Designing a minibinder against a Roadblock/LAMTOR2 domain protein

The target is a Roadblock/LAMTOR2 domain-containing protein from Actinomycetota: MLCSVMDAQQALADLTEISSQIQAAVIFDAKGKVTGSTLADPARAAGLVETASELLSAAEGLKSGNSELTQLEVATGEGSVFVVRDGATSILATTGSNPTVGLVFYDLKSALRSIKAKPTPARKPAARKKTAAASKKKTAARKPTTRKKPDAP

The starting binder is: QERFFYRIINGGDVREYYDEDGNEISEAEIRERFRNGELIRKRATFSDGEVIEVYTSDELPRARALFRQ

Modelled complex:
Amino acid sequence: MLCSVMDAQQALADLTEISSQIQAAVIFDAKGKVTGSTLADPARAAGLVETASELLSAAEGLKSGNSELTQLEVATGEGSVFVVRDGATSILATTGSNPTVGLVFYDLKSALRSIKAKPTPARKPAARKKTAAASKKKTAARKPTTRKKPDAP
Amino acid sequence: QERFFYRIINGGDVREYYDEDGNEISEAEIRERFRNGELIRKRATFSDGEVIEVYTSDELPRARALFRQ
Repeated sequence: MLCSVMDAQQALADLTEISSQIQAAVIFDAKGKVTGSTLADPARAAGLVETASELLSAAEGLKSGNSELTQLEVATGEGSVFVVRDGATSILATTGSNPTVGLVFYDLKSALRSIKAKPTPARKPAARKKTAAASKKKTAARKPTTRKKPDAP
Repeated sequence: QERFFYRIINGGDVREYYDEDGNEISEAEIRERFRNGELIRKRATFSDGEVIEVYTSDELPRARALFRQ
């Protein structure tokens, strides 16, 4: 199972919380099937994927050889569309004009990574530091309790 | 129907702008046409790290459809 609908929807929820520039986002598989969307209308999500796939196909024709297209940005006067491909899973996103391109790609790549990684709260590295410190204090506090209970080996 | 091709020649900062017939096009002209909404810009990144950038009018209607609500 490459990607579940629940994992994709969670990744999109996290993405929209951290990115103010992304207007719509859709996750889809290698066959073009939508596995997650920020859009309420499934037909609109499918239409975005279809159009993005046509743009991807044309862009793949820009280069021959064994290299695969991994990222596509299409900028227009009305907005931009971004596609990141990671194996069998892809994400597209639309923005308005003049997005911060590097940040958008970074956020999209982070979303795809969260789907592939085992689901632990990846956004808790700072909390993990605090948790580790608290765990050490907790362990110290448990020391007196453990002494009381285990008298016999 | 106009087509403009432009590619980043790898690894350096050289940018070359050519139309479909191979005629050189100035960067100033490309930027003005893009600013005026007459071109879209496609930037494709490949698994070997190469980036190819193309400005074109051919896909403008298709790309604009992505933003129609």

All structures and outcomes here are computed predictions, not measurements.

1. How does a variant carrying F34L+R62L+A63W compare with the starting binder? Its predicted affinity is lower. In the binder's second helix, Trp63 adds contacts with target Leu55 and Val81, but Leu62 gives up the salt bridge to target Glu54. In the first helix, Leu34 only grazes target Ala75. The parent sequence stays.

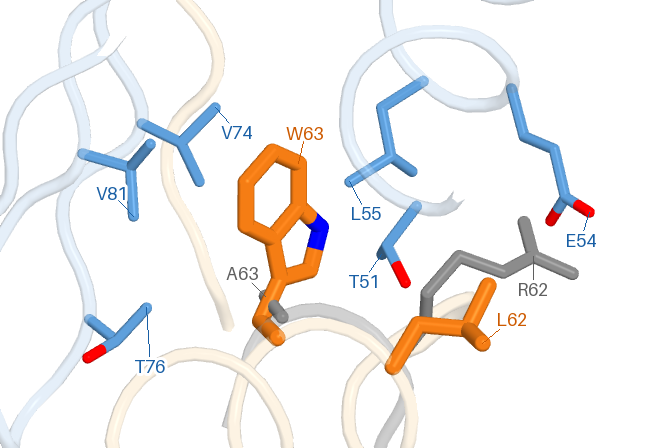
A63W and R62L near target Glu54, Leu55 and Val81, with old side chains gray, new ones orange and target residues blue. Dashes in these pictures mark polar contacts in a single prediction; a bond that most other predictions lack is treated as absent in the text.

2. Would R43W+F46T+V54F hurt binding? Yes, it is predicted to. On the binder's third strand, Trp43 keeps the backbone hydrogen bond to target Glu73 but cannot form the salt bridge. Phe46 lies across target Lys63, Ser67, Glu68 and Leu69, whereas the smaller threonine reaches only Ser67.

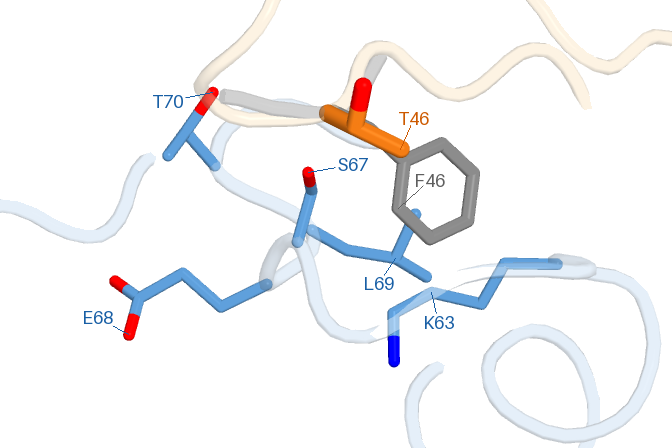
F46T beside target Lys63 and Ser67 to Thr70, with the old binder overlaid on the new pose.

3. Does F34M+V54R+E59K bind more tightly than the parent sequence? No, modelled binding is weaker. Binder Met34 adds contact with target Thr76, but Lys59 largely lets go of target Leu55. Binder Arg54 puts a charge against target Leu62, probably a poorer match than valine.

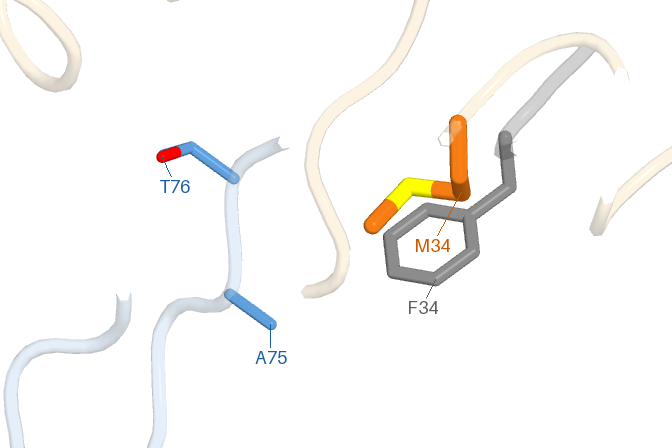
F34M beside target Ala75 and Thr76.

4. What is the expected effect of F46M+E59R+F67M? It should diminish binding. Binder Met46 trades target Ser67 for Leu62, and nearby binder Asp48 loses its salt bridge and hydrogen bond. In the second helix, Arg59 moves from target Leu55 to Ala58, and Met67 no longer reaches target Thr94.

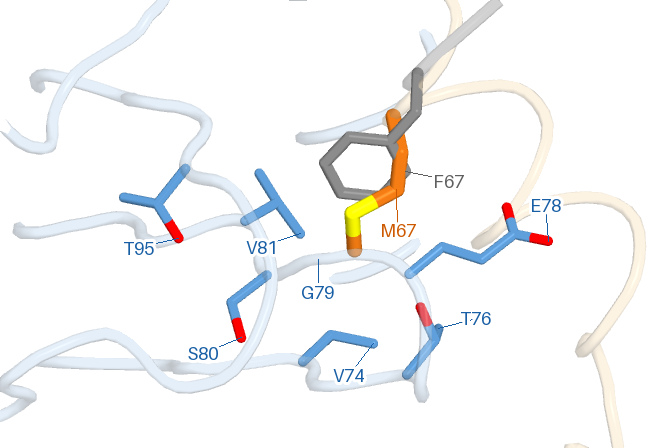
F67M near target Gly79, Ser80 and Val81.

5. Is T45Q+F67T+R68W a gain, a loss or neutral? It is predicted to be neutral. Binder Gln45 keeps the backbone pairing and adds a hydrogen bond to target Gln71, perhaps offsetting Thr67's loss of target Val81 and Thr94. Binder position 68 makes little contact either way.

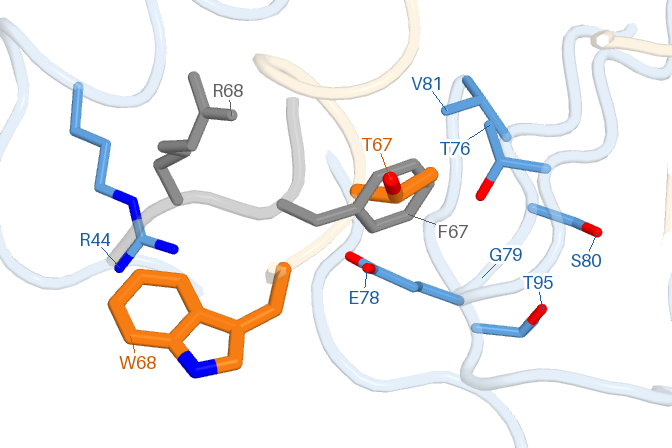
F67T and R68W near target Arg44, Glu78, Gly79 and Ser80.

6. How would affinity change with I40L+R41A+A44F, all on the binder's third strand? It is predicted to fall. Phe44 adds contacts with target Ala59 and Leu72, but Leu40 loses target Thr76, and Ala41 forfeits the salt bridge to target Glu73. The added bulk apparently does not make up for these losses.

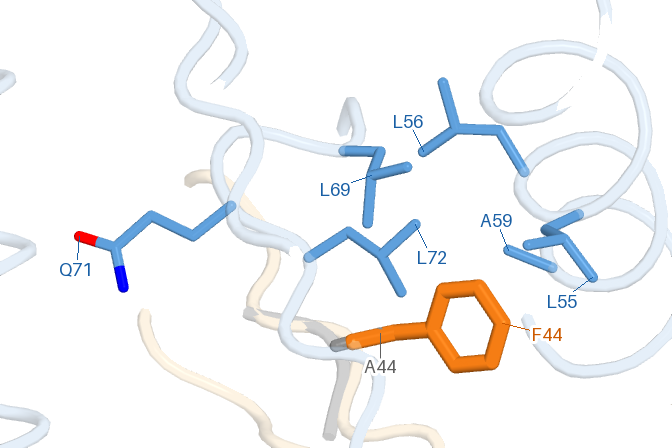
A44F among target Ala59, Leu69 and Leu72.

7. Would T45Y+S47E+F67S weaken the interaction? No real effect is predicted, although the pose shifts. Binder Tyr45 reaches target Phe105 and Glu47 adds a backbone hydrogen bond to target Ser67, while binder Ser67 touches only target Gly79. A large aromatic at binder position 67 seems dispensable in this combination.

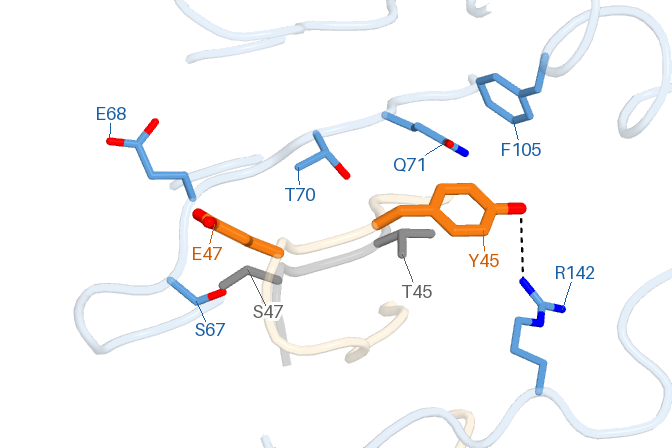
T45Y and S47E near target Ser67, Glu68, Gln71 and Phe105, with the old binder overlaid on the new pose.

8. Does I52Y+E59K+L66D tighten binding? No, it is predicted to loosen it. Binder Tyr52 keeps isoleucine's partners, but Lys59 has no steady contact. Binder Leu66 rests on target Leu48, Thr51 and Val81, and aspartate retains only Leu48. A charge probably suits this largely nonpolar patch poorly.

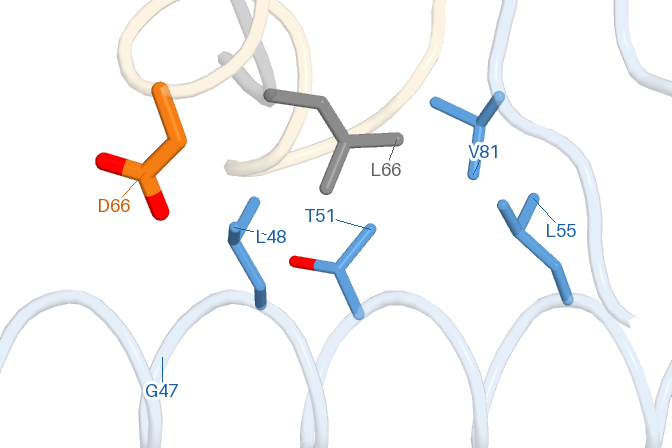
L66D near target Leu48, Thr51 and Val81.

9. What should we expect from R41H+L66D+F67N? Binding is predicted to be far weaker. With two polar replacements for hydrophobic residues, binder positions 66 and 67 both lose steady contact with the target. Binder His41 and Arg62 also lack the salt bridges to target Glu73 and Glu54, respectively.

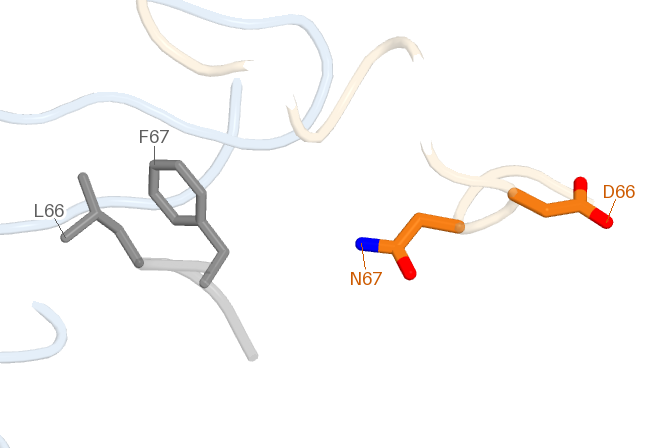
F67N and L66D, with the old binder overlaid on the new pose and no target residue near enough to draw.

10. Does F34I+R41Q+R62W count as a gain, a loss or neutral? It is a predicted loss. Binder Trp62 spreads over target Thr51, Leu55 and Val74, and Ile34 moves from target Ala75 to Thr76. Removing both arginines, however, removes salt bridges to target Glu73 and Glu54, a plausible cost.

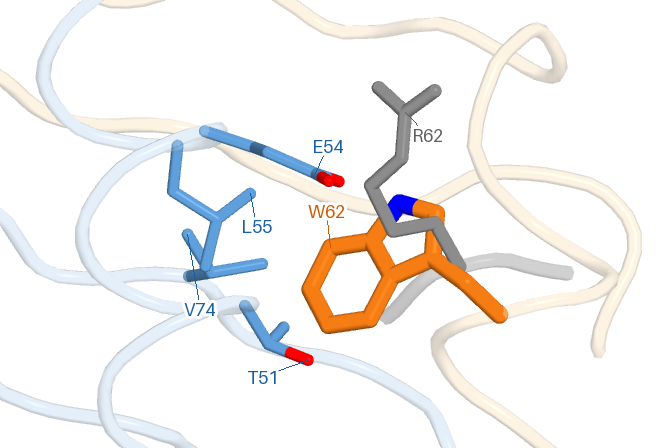
R62W beside target Thr51, Glu54, Leu55 and Val74.

11. How does E50L+E59P+R64K compare with the parent sequence? Its computed affinity is lower. Binder Leu50 still touches target Lys63 but cannot pair with its charge, and Lys64 lacks arginine's salt bridge to target Glu78. Binder Pro59 loses target Leu55 and may also disturb its own helix.

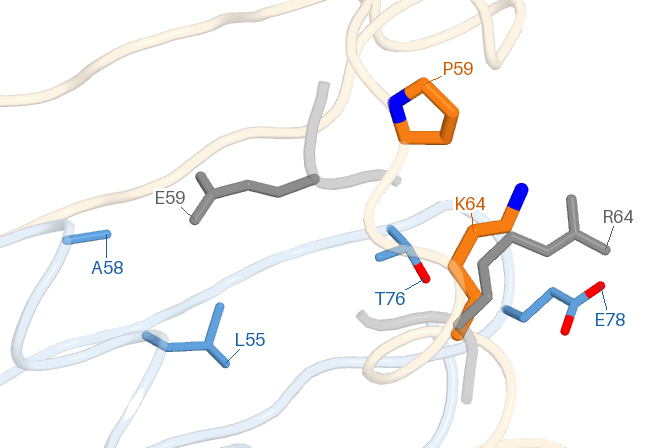
R64K and E59P near target Leu55, Thr76 and Glu78.

12. Would R62L+L66I+F67L, all in the binder's second helix, hurt binding? No, it is predicted to help, and this variant becomes the parent sequence. Leu62 trades the salt bridge for packing that extends to target Leu55. Ile66 adds target Ala52, and Leu67 adds target Thr76 while keeping phenylalanine's partners. These aliphatic side chains seem to fit well together, but none can take sole credit, and R62L also appears in the unfavorable first variant.

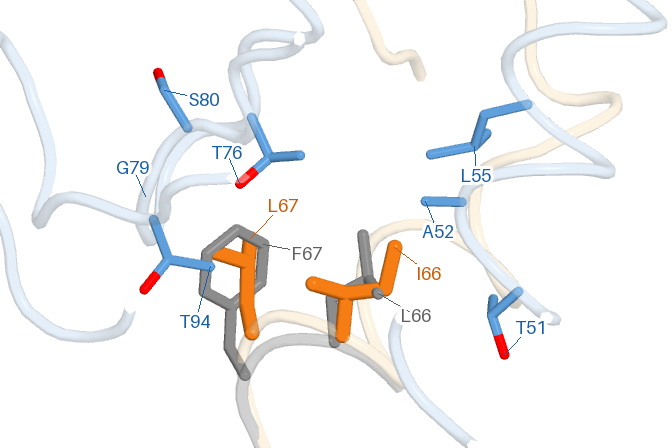
F67L and L66I near target Thr51, Ala52, Thr76, Gly79 and Thr94.

13. Does Y6M+D58E+A65R bind more tightly than the new parent sequence? No, predicted binding is essentially unchanged, so these substitutions are not kept. Binder positions 6 and 58 make no steady target contact. Binder Arg65 forms a salt bridge with target Glu54, with no evident net benefit.

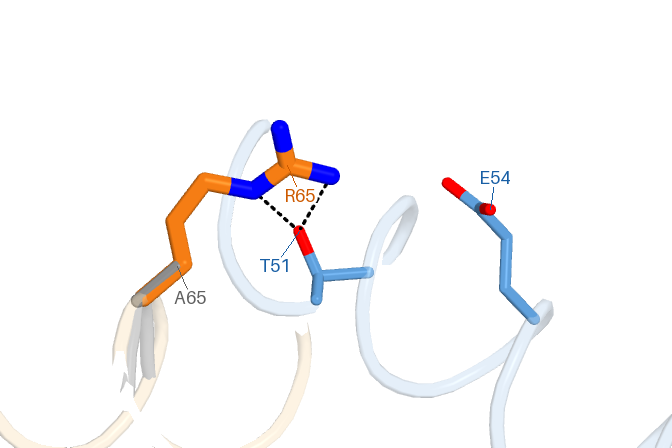
A65R beside target Thr51 and Glu54.

14. What effect is expected from K42V+R43P+I66L? Binding is expected to drop sharply. Binder Val42 rests against target Leu72 and Val74, but Pro43 loses the salt bridge to target Glu73, and proline generally suits strand pairing poorly. Binder Leu66 now touches only target Leu48, fewer partners than it has in the starting design.

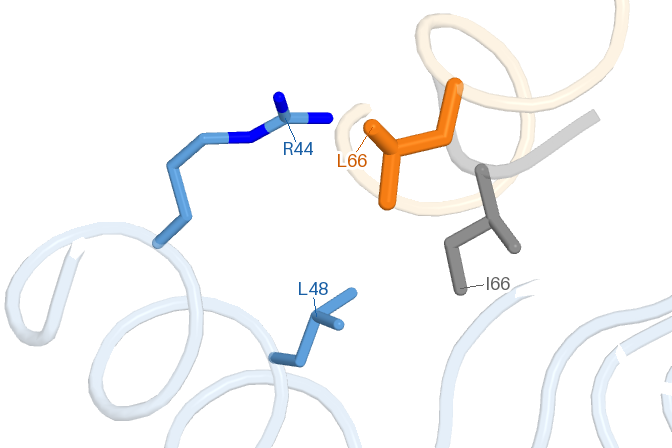
I66L near target Arg44 and Leu48, with the old binder overlaid on the new pose.

15. Is R41P+S47D+I52L a gain, a loss or neutral? It is a large predicted loss. Binder Pro41 gives up the salt bridge to target Glu73, and Leu52 loses target Lys63. In the binder's loop, Asp47 brings a negative charge close to target Glu68. Repulsion may contribute, although glutamate here is tolerated in variant 7.

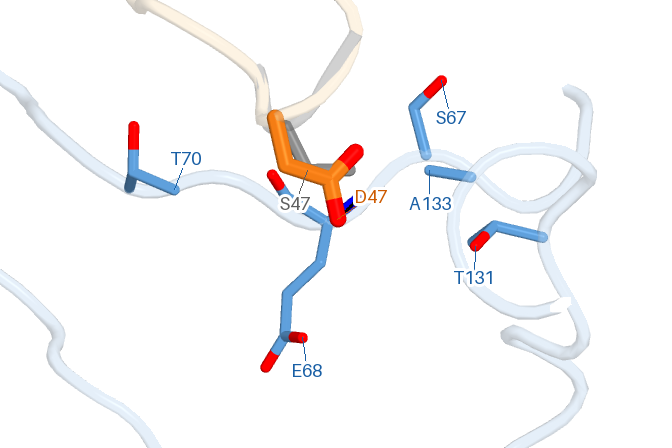
S47D beside target Ser67, Glu68 and Thr70.

16. Where does R41N+R43I+D48Y leave affinity? It is predicted to be lower than the parent sequence's. The strand pairing appears to slip by one residue, with binder Lys42 and Ala44 taking over the backbone bonds to target Ala75 and Glu73. Lys42 supplies one salt bridge to Glu73 where the arginines supply two, and binder Tyr48 loses the one to target Lys63.

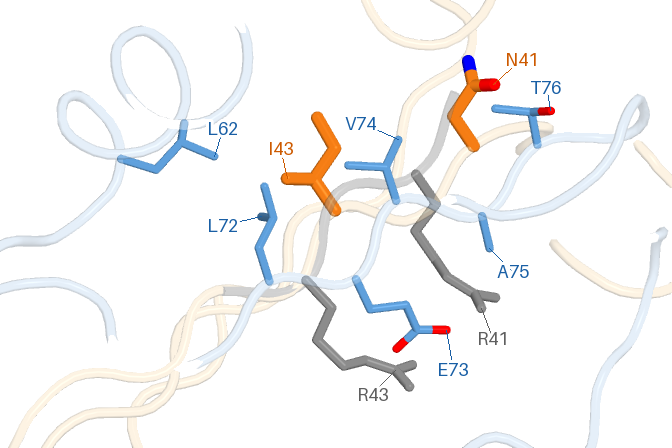
R43I and R41N near target Leu62, Glu73, Val74 and Ala75.

17. Would Y6M+I25V+K42M impair binding? No, it is predicted to improve it, and this variant becomes the parent sequence. Binder Lys42 only brushes the target, whereas uncharged, flexible methionine settles against target Ala59 and Val74. K42M is the likeliest contributor because binder positions 6 and 25 make no steady target contact, but it is not tested alone.

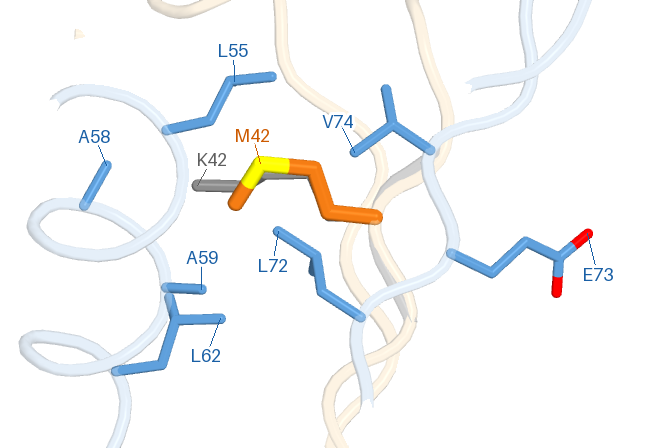
K42M among target Leu55, Ala59, Leu62 and Val74.

18. Does T45L+A63R+L67H bind more tightly than the parent sequence? No, modelled binding is much weaker. Binder Leu45 preserves threonine's contacts, so the cost probably lies in the second helix. There Arg63 finds no steady partner, and His67 leaves the patch around target Val81 and Thr94 for Glu78.

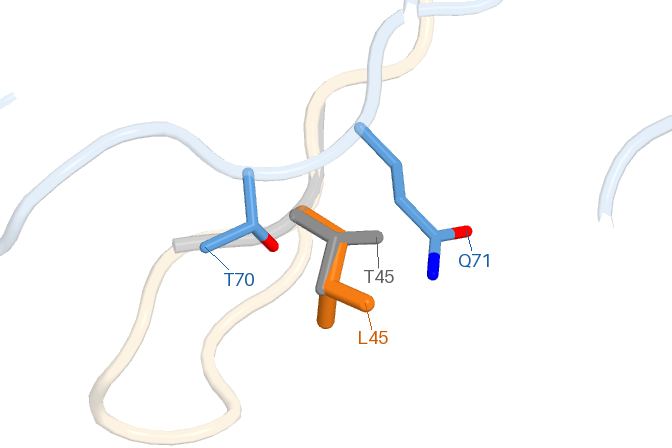
T45L beside target Thr70 and Gln71.

The best design is variant 17, which carries Y6M+I25V+K42M+R62L+L66I+F67L relative to the start. It has a confidently modelled interface and is predicted to bind far better than the starting binder: QERFFMRIINGGDVREYYDEDGNEVSEAEIRERFRNGELIRMRATFSDGEVIEVYTSDELPLARAILRQ

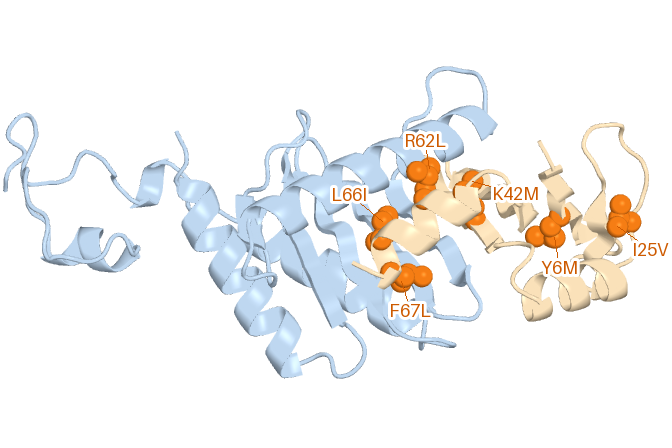
The final complex, with the target pale blue, the binder pale orange and side chains that differ from the start as orange spheres.

What does this target want from a binder? Because substitutions come in groups, the preferences at single positions are inferences. The predictions favor a strand whose backbone pairs with target Thr70 to Ala75 through binder positions 41, 43 and 45. Arginines at 41 and 43 meet target Glu73, and every variant replacing either fares worse. Between them, methionine at 42 suits the nonpolar surface of target Ala59 and Val74, while position 45 can tolerate glutamine or tyrosine.

Around the following loop, the predictions favor binder Phe46 across target Lys63 and Ser67 to Leu69, acidic residues at 48 and 50 facing target Lys63, and aliphatic ones at 52 and 54 against target Leu62. In the binder's second helix, they favor keeping Glu59 and combining Leu62, Ile66 and Leu67 over the surface from target Leu48 to Leu55 and around Val81. They weigh against prolines at binder positions 41, 43 and 59, aspartate at 66, bulky or charged residues at 63, and changes that pull this helix's end away from the target.